The target was the bacterial UPF0235 protein DRH90_22000.

Target sequence: MLKIDADKIGLKFNIYVQPRSSRNQVVGLHGDALKVKIKAPPVEGAANKMCIAVLAKALNVPKSAVEIVSGHSARTKRLLIQTARVDDTDKEIKRIKMAIRSLGSAQK

Starting nanobody, numbered sequentially along the chain: QVQLQESGGGLVQAGGSLRLSCAASGSSYRILLAGWYRQAPGKQREFVAISHEGETAYAGSVKGRFTISRDNAKNTVYLQMNSLEPEDTAVYYCNVILSRQSYWGQGTQVTVSA

Modelled complex:
């Protein structure tokens, strides 16, 4: 089950990254992490930048709100979606949490 | 290829109601998450309403007046807007997640006159 930690700064959750894929896309779960395929090769920073772009677009947040807080060189990364600077922070947290859960849900 | 068709906008007097629709076509997947956003002239796009698996959330400015709903058989999401105020005037956009991708409609104008 996808685990999302929320506080006043924002939302934290894990992703599992598969580089050198044919497409940039979220593909469900890997354990308790959101599985993300990216086209980037394992070049310093390229994979991380692409993960940020993919998630920012999928969650409808600016790239500057998406931060990798740990696992920069690992396949499993911990992300922070910053919400501290928006009006009505509680509603934004709820919206983003719903979007993350939706991206992790299987569809048949 | 997924396409979103928005409809239901227009001109209405303050206190009136409108129902926006956003129908998804070109996919065998149902809408999993649906949302409405709006952008007034000179302002940033703002969140209005969102729905996922029966759970909903609303912006404070529209709570109690707007209701998001959906018809899964038609793969369509709705925004019922009641007690409209001039401050609700904006272009309204639907946003959906299906097949793990996010899609945006082209927008529909809502104008509320005093």
């Amino acid at each position: 089950m996808l685990k999302i930690d929320a506080d006043k700064i924002g939302l934290k959750f894990n992703i599992y990254v598969q580089p050198r894929s044919s497409r940039n896309q979220v593909v469900g779960l890997h354990g308790d992490a959101l599985k993300v395929k990216i086209k980037a090769p394992p070049v310093e920073g390229a994979a991380n930048k692409m993960c940020i772009a993919v998630l920012a677009k999928a969650l409808n947040v600016p790239k500057s709100a998406v931060e990798i807080v740990s696992g920069h060189s690992a396949r499993t990364k911990r992300l922070l979606i910053q919400t501290a600077r928006v009006d009505d922070t509680d509603k934004e947290i709820k919206r983003i949490k719903m979007a993350i859960r939706s991206l992790g849900s299987a569809q048949k | 290829q997924v396409q979103l068709q928005e409809s239901g906008g227009g001109l209405v007097q303050a206190g009136g109601s409108l129902r926006l629709s956003c129908a998804a076509s070109g996919s065998s997947y149902r809408i999993l998450l649906a949302g409405w956003y709006r952008q007034a002239p000179g302002k940033q796009r703002e969140f209005v309403a969102i729905s996922h698996e029966g759970e909903t959330a609303y912006a404070g400015s529209v709570k109690g007046r707007f209701t998001i709903s959906r018809d899964n058989a038609k793969n369509t999401v709705y925004l019922q807007m009641n007690s409209l105020e001039p401050e609700d005037t904006a272009v309204y956009y639907c946003n959906v997640i299906l097949s793990r991708q996010s899609y945006w409609g082209q927008g529909t104008q809502v104008t509320v006159s005093a």

Every structure here was predicted, and all binding outcomes were computed from those structures rather than measured.

## Variant 1: S102A

S102A, in CDR3 of the nanobody, was predicted to be neutral. The serine had only grazed the target's Lys57 and Ala58, and alanine rested against Ala58, so the hydroxyl apparently contributed little. The starting design remained the template, the running best on which each variant was built.

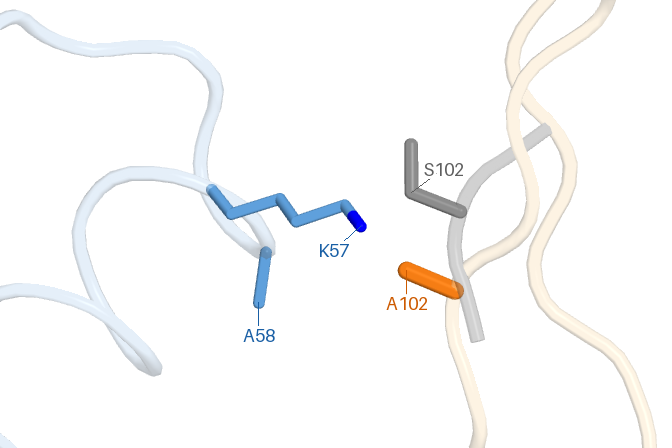
S102A near target Lys57 and Ala58, with the old side chain gray, the new one orange and target residues blue. In every panel, a dashed line is a polar contact in that particular model; the text follows the consensus of the predictions, so the two can differ.

## Variant 2: L33I

Computed binding went down with L33I in CDR1. Leucine had lain against Met98, Ala99 and Ser102 on a target helix, whereas the variant could not be placed reliably. Isoleucine is similarly hydrophobic but branches nearer the backbone, so this site may be sensitive to shape. Leucine stayed.

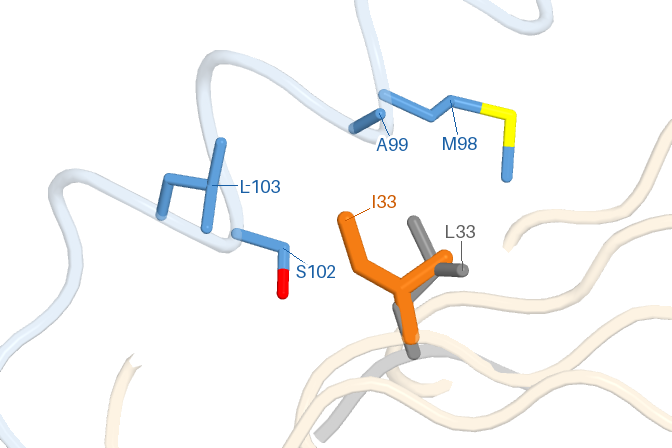
L33I by target Met98, Ala99, Ser102 and Leu103, with the variant overlaid on the template's pose.

## Variant 3: S51P and Y58H

The calculation disfavored S51P with Y58H, both in CDR2. The original residues had only brushed the target's Met98 and Lys91, respectively, and the variant's pose was uncertain. Such light contacts explained little, though proline might have strained the backbone. Neither replacement was kept.

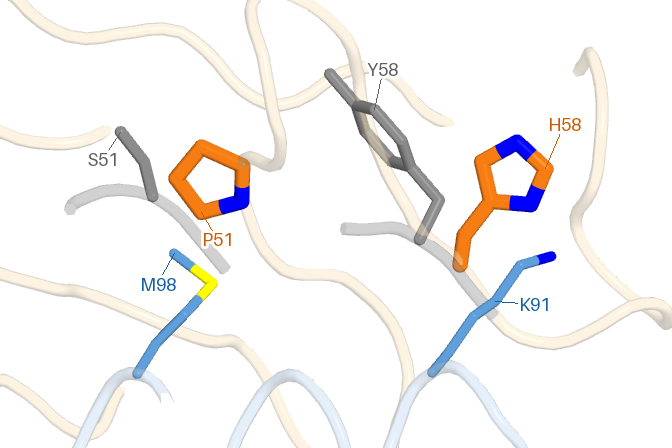
Y58H and S51P with target Lys91 and Met98.

## Variant 4: H52Y

H52Y in CDR2 was predicted to be beneficial. Tyrosine preserved histidine's contacts with the target's Met98, Arg101 and Ser102 and added a hydrogen bond to Ser105. The longer aromatic side chain probably suited the site by covering the helix while reaching a polar group beyond it. The nanobody's Tyr37 and Asn95 also gained hydrogen bonds to target Asn60. This variant became the template.

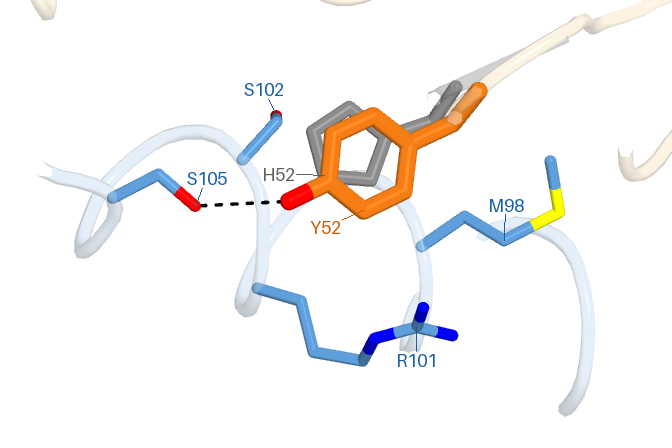
H52Y beside target Met98, Arg101, Ser102 and Ser105.

## Variant 5: L32A and R100S

Combining L32A in CDR1 with R100S in CDR3 lowered computed binding. Leucine had touched the target's Ser102 and Gln107, while arginine had met Gly28 and hydrogen-bonded to the Ser105 backbone. No dependable pose emerged. Shortening both side chains may have removed too much contact, and the template was retained.

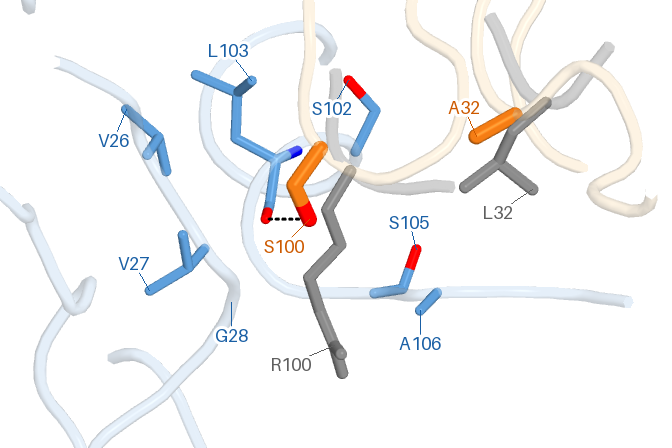
R100S and L32A among target Val26 to Gly28, Ser102, Leu103, Ser105 and Ala106.

## Variant 6: Y52I and A57Q

Y52I and A57Q, both in CDR2, were strongly disfavored by the calculation, and the binding arrangement was unresolved. Isoleucine lacked the ring and hydroxyl that had engaged the target's Met98, Arg101, Ser102 and Ser105. Glutamine put a longer polar group where alanine had met target Lys94. Either could have been responsible, and both were dropped.

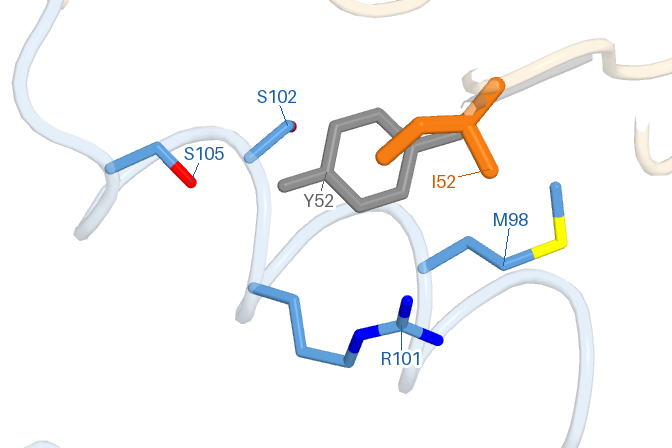
Y52I by target Met98, Arg101, Ser102 and Ser105, with the variant overlaid on the template's pose.

## Variant 7: Y52Q and S99G

With Y52Q in CDR2 and S99G in CDR3, computed binding fell sharply. The model found no trustworthy placement. Glutamine could offer hydrogen bonds but not tyrosine's flat surface against the target helix. Glycine may also have loosened CDR3, where the serine's backbone had bonded to target Gln107. The template stood.

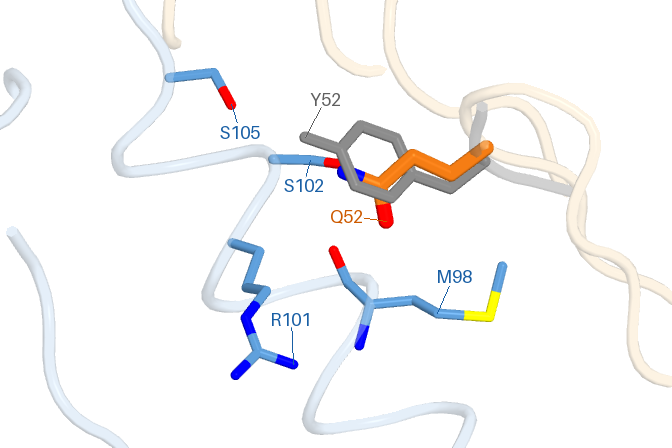
Y52Q with target Met98, Arg101, Ser102 and Ser105.

## Variant 8: L32S and R100H

The calculation favored L32S in CDR1 together with R100H in CDR3. Serine exchanged leucine's contacts with the target's Ser102 and Gln107 for a hydrogen bond to Ser102. Histidine spread beyond arginine's footprint, touching the target's Val26 to Gly28 strand, Ser105 and Ala106, and bonding to the backbones of both Leu103 and Ser105. A compact polar ring plausibly fitted this gap between strand and helix end.

The nanobody's Tyr29 shifted from target Gln107 to Ala106, and its Arg30 now paired backbones with Gln107 and touched Lys108, although Tyr37 lost its bond to target Asn60. Both replacements entered the template, their separate contributions unknown.

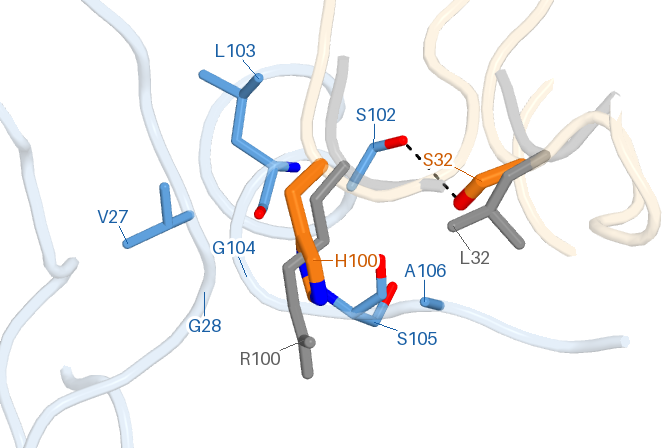
R100H and L32S among target Val27, Gly28 and Ser102 to Ala106.

## Variant 9: S32H and H100Y

At the same two positions, S32H with H100Y was predicted to be highly deleterious. His32 bonded to the target's Ser102 and Ser105 and touched Gln107. Tyr100 still lay between strand and helix but made neither of histidine's bonds to the target backbone. The nanobody's Leu33, Arg45 and Thr56 also lost hydrogen bonds, while its Tyr58 gained one. The larger rings may have shifted the fit, and the pair was discarded.

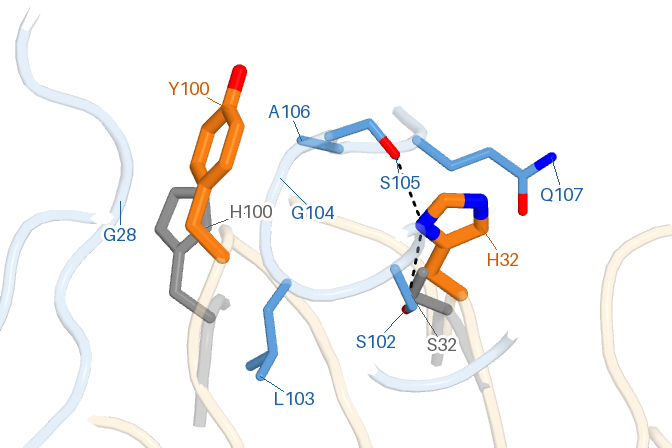
H100Y and S32H near target Gly28 and Ser102 to Gln107.

## Variant 10: S28M and L33M

Computed binding dropped when CDR1 received S28M and L33M. Met28 made fuller contact with target Lys108 than serine had. Met33 kept the target's Met98 and Ala99 and the backbone bond to Ser102, but no longer nestled against that serine. Framework Phe47 also lost target Arg95. As with isoleucine, leucine's shape may have been hard to replace, though the pairing left this uncertain. Neither was adopted.

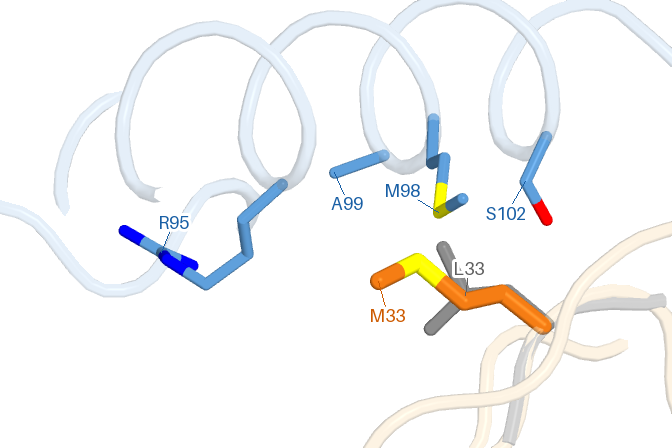
L33M against target Arg95, Met98, Ala99 and Ser102.

## Variant 11: A57V and S102N

A57V in CDR2 and S102N in CDR3 raised computed binding substantially. Valine reached the target's Lys91 as well as Lys94, presumably using its extra nonpolar surface against their hydrocarbon stems. Asparagine kept serine's contact with target Ala58 and added hydrogen bonds to the Ala58 backbone and to Asn60, as an amide able to donate and accept can do.

The nanobody's Tyr37 and Asn95 regained bonds to target Asn60, and its Phe47 reached Lys91, while its Arg45, Glu55 and Thr56 lost contacts. The pair was carried forward, with neither replacement tested alone.

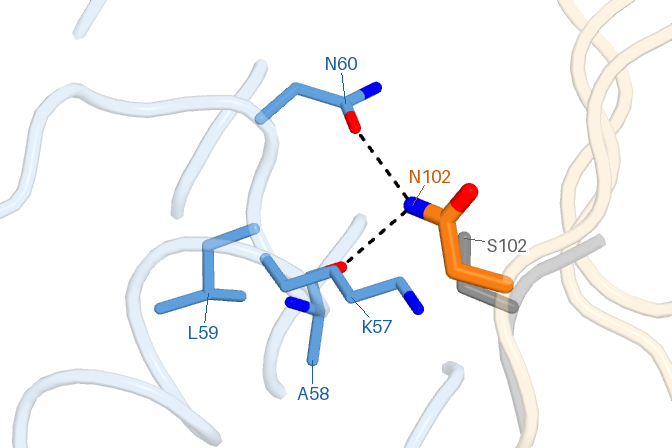
S102N beside target Lys57, Ala58, Leu59 and Asn60.

## Variant 12: I97K

The calculation heavily disfavored I97K in CDR3. Isoleucine had sat against the target's Ala99, Ser102 and Leu103. Lysine kept Leu103 and bonded to the Ser102 backbone, but a charge was probably costly on this largely nonpolar patch. The nanobody's Tyr29 and Arg30 lost contacts with the target's tail, and a new salt bridge from its Glu55 to target Arg101 did not compensate. Isoleucine was retained.

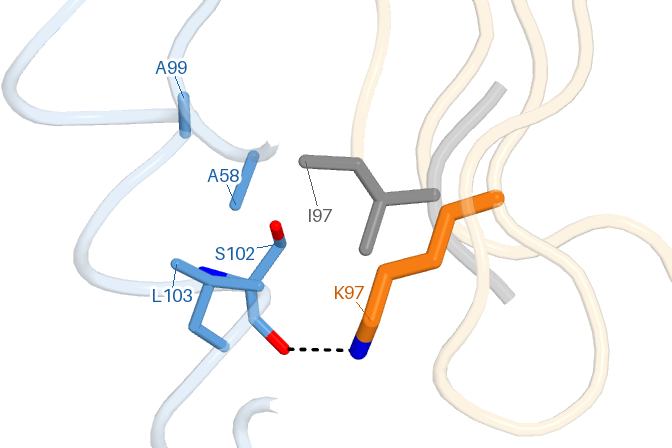
I97K among target Ala58, Ala99, Ser102 and Leu103.

## Variant 13: L33E and E55D

L33E in CDR1 plus E55D in CDR2 was predicted to be severely deleterious, and the pose was unreliable. The nanobody's Glu55 had only skimmed target Met98, whereas its Leu33 had covered Met98, Ala99 and Ser102. A carboxylate on that surface seemed the likelier problem, though it was not isolated. The template was unchanged.

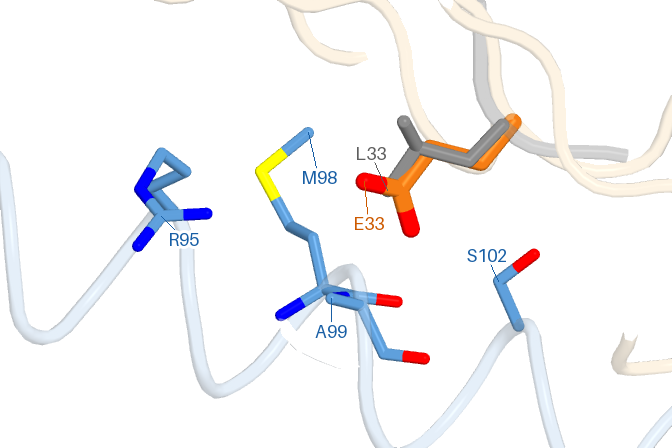
L33E by target Arg95, Met98, Ala99 and Ser102, with the variant overlaid on the template's pose.

## Variant 14: Y52H and I97Y

Y52H in CDR2 with I97Y in CDR3 sent computed binding down. Histidine kept target Met98 and bonded to Ser102 but lost Arg101. Tyr97 preserved isoleucine's contacts and added a bond to the target's Ala58 backbone, while the nanobody's Leu33, Tyr37 and Phe47 each lost an interaction. The reversion undid an earlier predicted gain, so the effect of Tyr97 itself was unclear. Both were set aside.

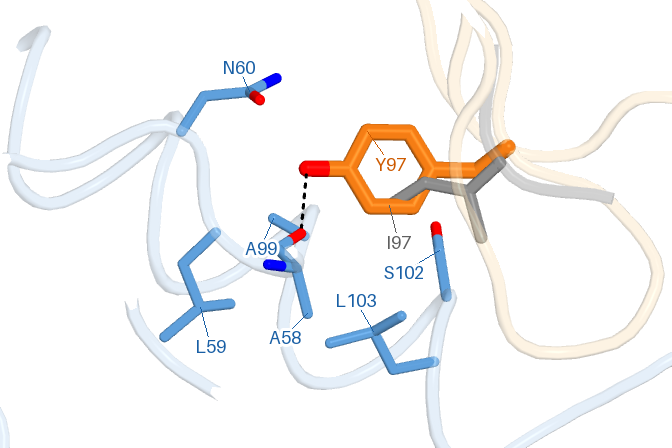
I97Y near target Ala58 to Asn60, Ala99, Ser102 and Leu103.

## Variant 15: R30Y and Q101V

A steep fall in computed binding followed R30Y in CDR1 and Q101V in CDR3. Tyr30 lost arginine's backbone pairing with target Gln107 and scarcely reached Lys108. Valine touched target Gln25 but lacked glutamine's bond to the Val26 backbone. The nanobody's Tyr37 and Asn95 also stopped bonding to target Asn60. The new nonpolar contacts apparently could not offset these losses, and the template stayed.

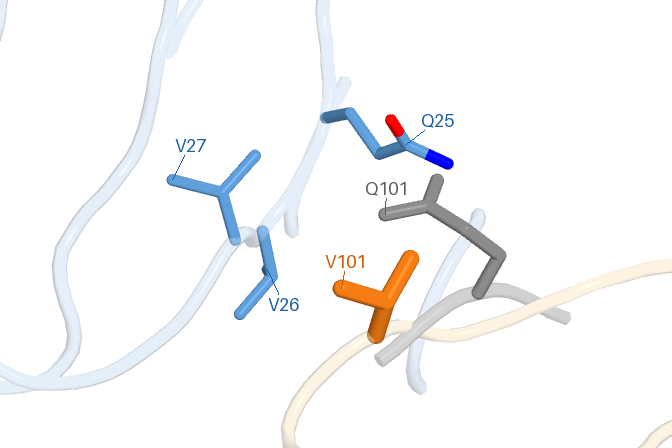
Q101V beside target Gln25, Val26 and Val27.

## Variant 16: S32G and I97F

S32G in CDR1 and I97F in CDR3 were markedly disfavored by the calculation. Glycine gave up the bond to target Ser102 and made no lasting contact. Phenylalanine kept target Leu103 but traded Ala99 and Ser102 for Ala58. The nanobody's Tyr29 and Arg30 lost tail contacts, as they had with I97K, hinting that hydrophobicity alone was insufficient at position 97. Neither was kept.

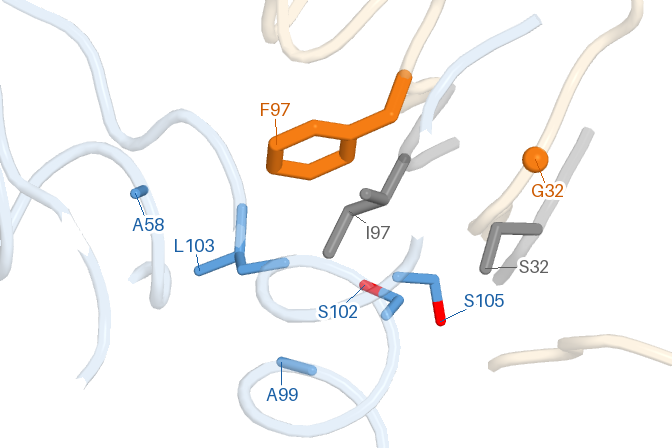
I97F and S32G with target Ala58, Ala99, Ser102, Leu103 and Ser105.

## Variant 17: Y29D and H100A

Y29D in CDR1 combined with H100A in CDR3 was predicted to be very deleterious. Aspartate lost tyrosine's contacts with the target's Ala106 and Lys108, forming no steady salt bridge to the lysine. Alanine only grazed target Val26, Leu103 and Ala106, without histidine's hydrogen bonds. Removing both rings likely weakened the hold around the helix end, and the template was kept.

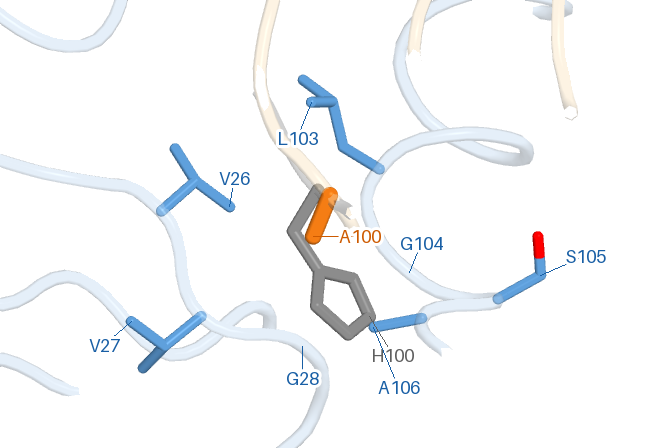
H100A between target Val26 to Gly28 and Leu103 to Ala106.

## Variant 18: R30Q and N102V

Computed binding went far down with R30Q in CDR1 and N102V in CDR3. Gln30 lost the backbone pairing with target Gln107 and the contact with Lys108. Valine still touched target Ala58 but lacked asparagine's hydrogen bonds, and the nanobody's Tyr37 and Asn95 also released target Asn60. This suggested a cooperative polar network, although either replacement could have caused the drop. Neither was retained.

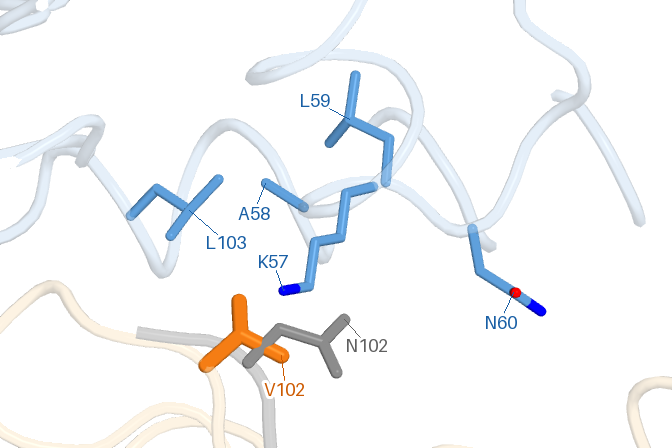
N102V near target Lys57 to Asn60 and Leu103.

## The resulting design

Variant 11 was the best overall, carrying L32S, H52Y, A57V, R100H and S102N. Its interface was confidently modelled, and its predicted binding was far above that of the starting design.

Final sequence: QVQLQESGGGLVQAGGSLRLSCAASGSSYRISLAGWYRQAPGKQREFVAISYEGETVYAGSVKGRFTISRDNAKNTVYLQMNSLEPEDTAVYYCNVILSHQNYWGQGTQVTVSA

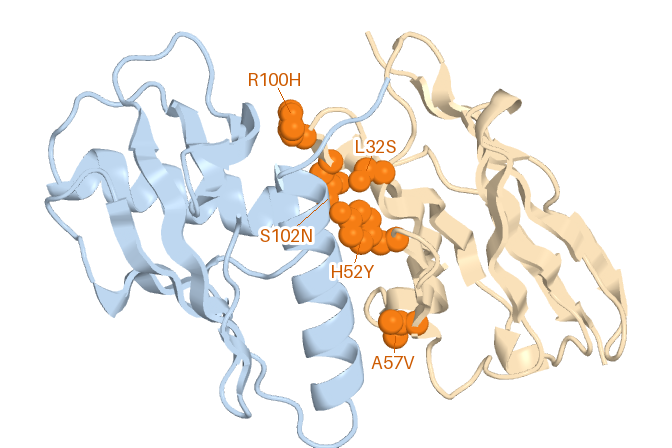
The whole final complex, with the target pale blue, the nanobody pale orange and side chains that differ from the start as orange spheres.

Along the target helix from Lys91 to Leu103, the predictions favored closely fitting, uncharged side chains on the nanobody: Leu33, Ile97 and aromatic Tyr52, supported by Phe47, Ile50 and Val57. Around this core they favored hydrogen bonding. The nanobody's small Ser32 met target Ser102, its His100 and Gln101 bonded to exposed target backbone, and its Tyr37, Asn95 and Asn102 converged on target Asn60. Its Tyr29 and Arg30 held the target's tail.

The predictions argued against charge or altered shape at nanobody positions 33 and 97. With less certainty, because these replacements came in pairs, they disfavored losing the rings at 29, 52 and 100, enlarging 32 and 100 together, replacing Arg30, or putting nonpolar residues at 101 and 102. An added hydrogen bond was generally not favored when established contacts were lost with it.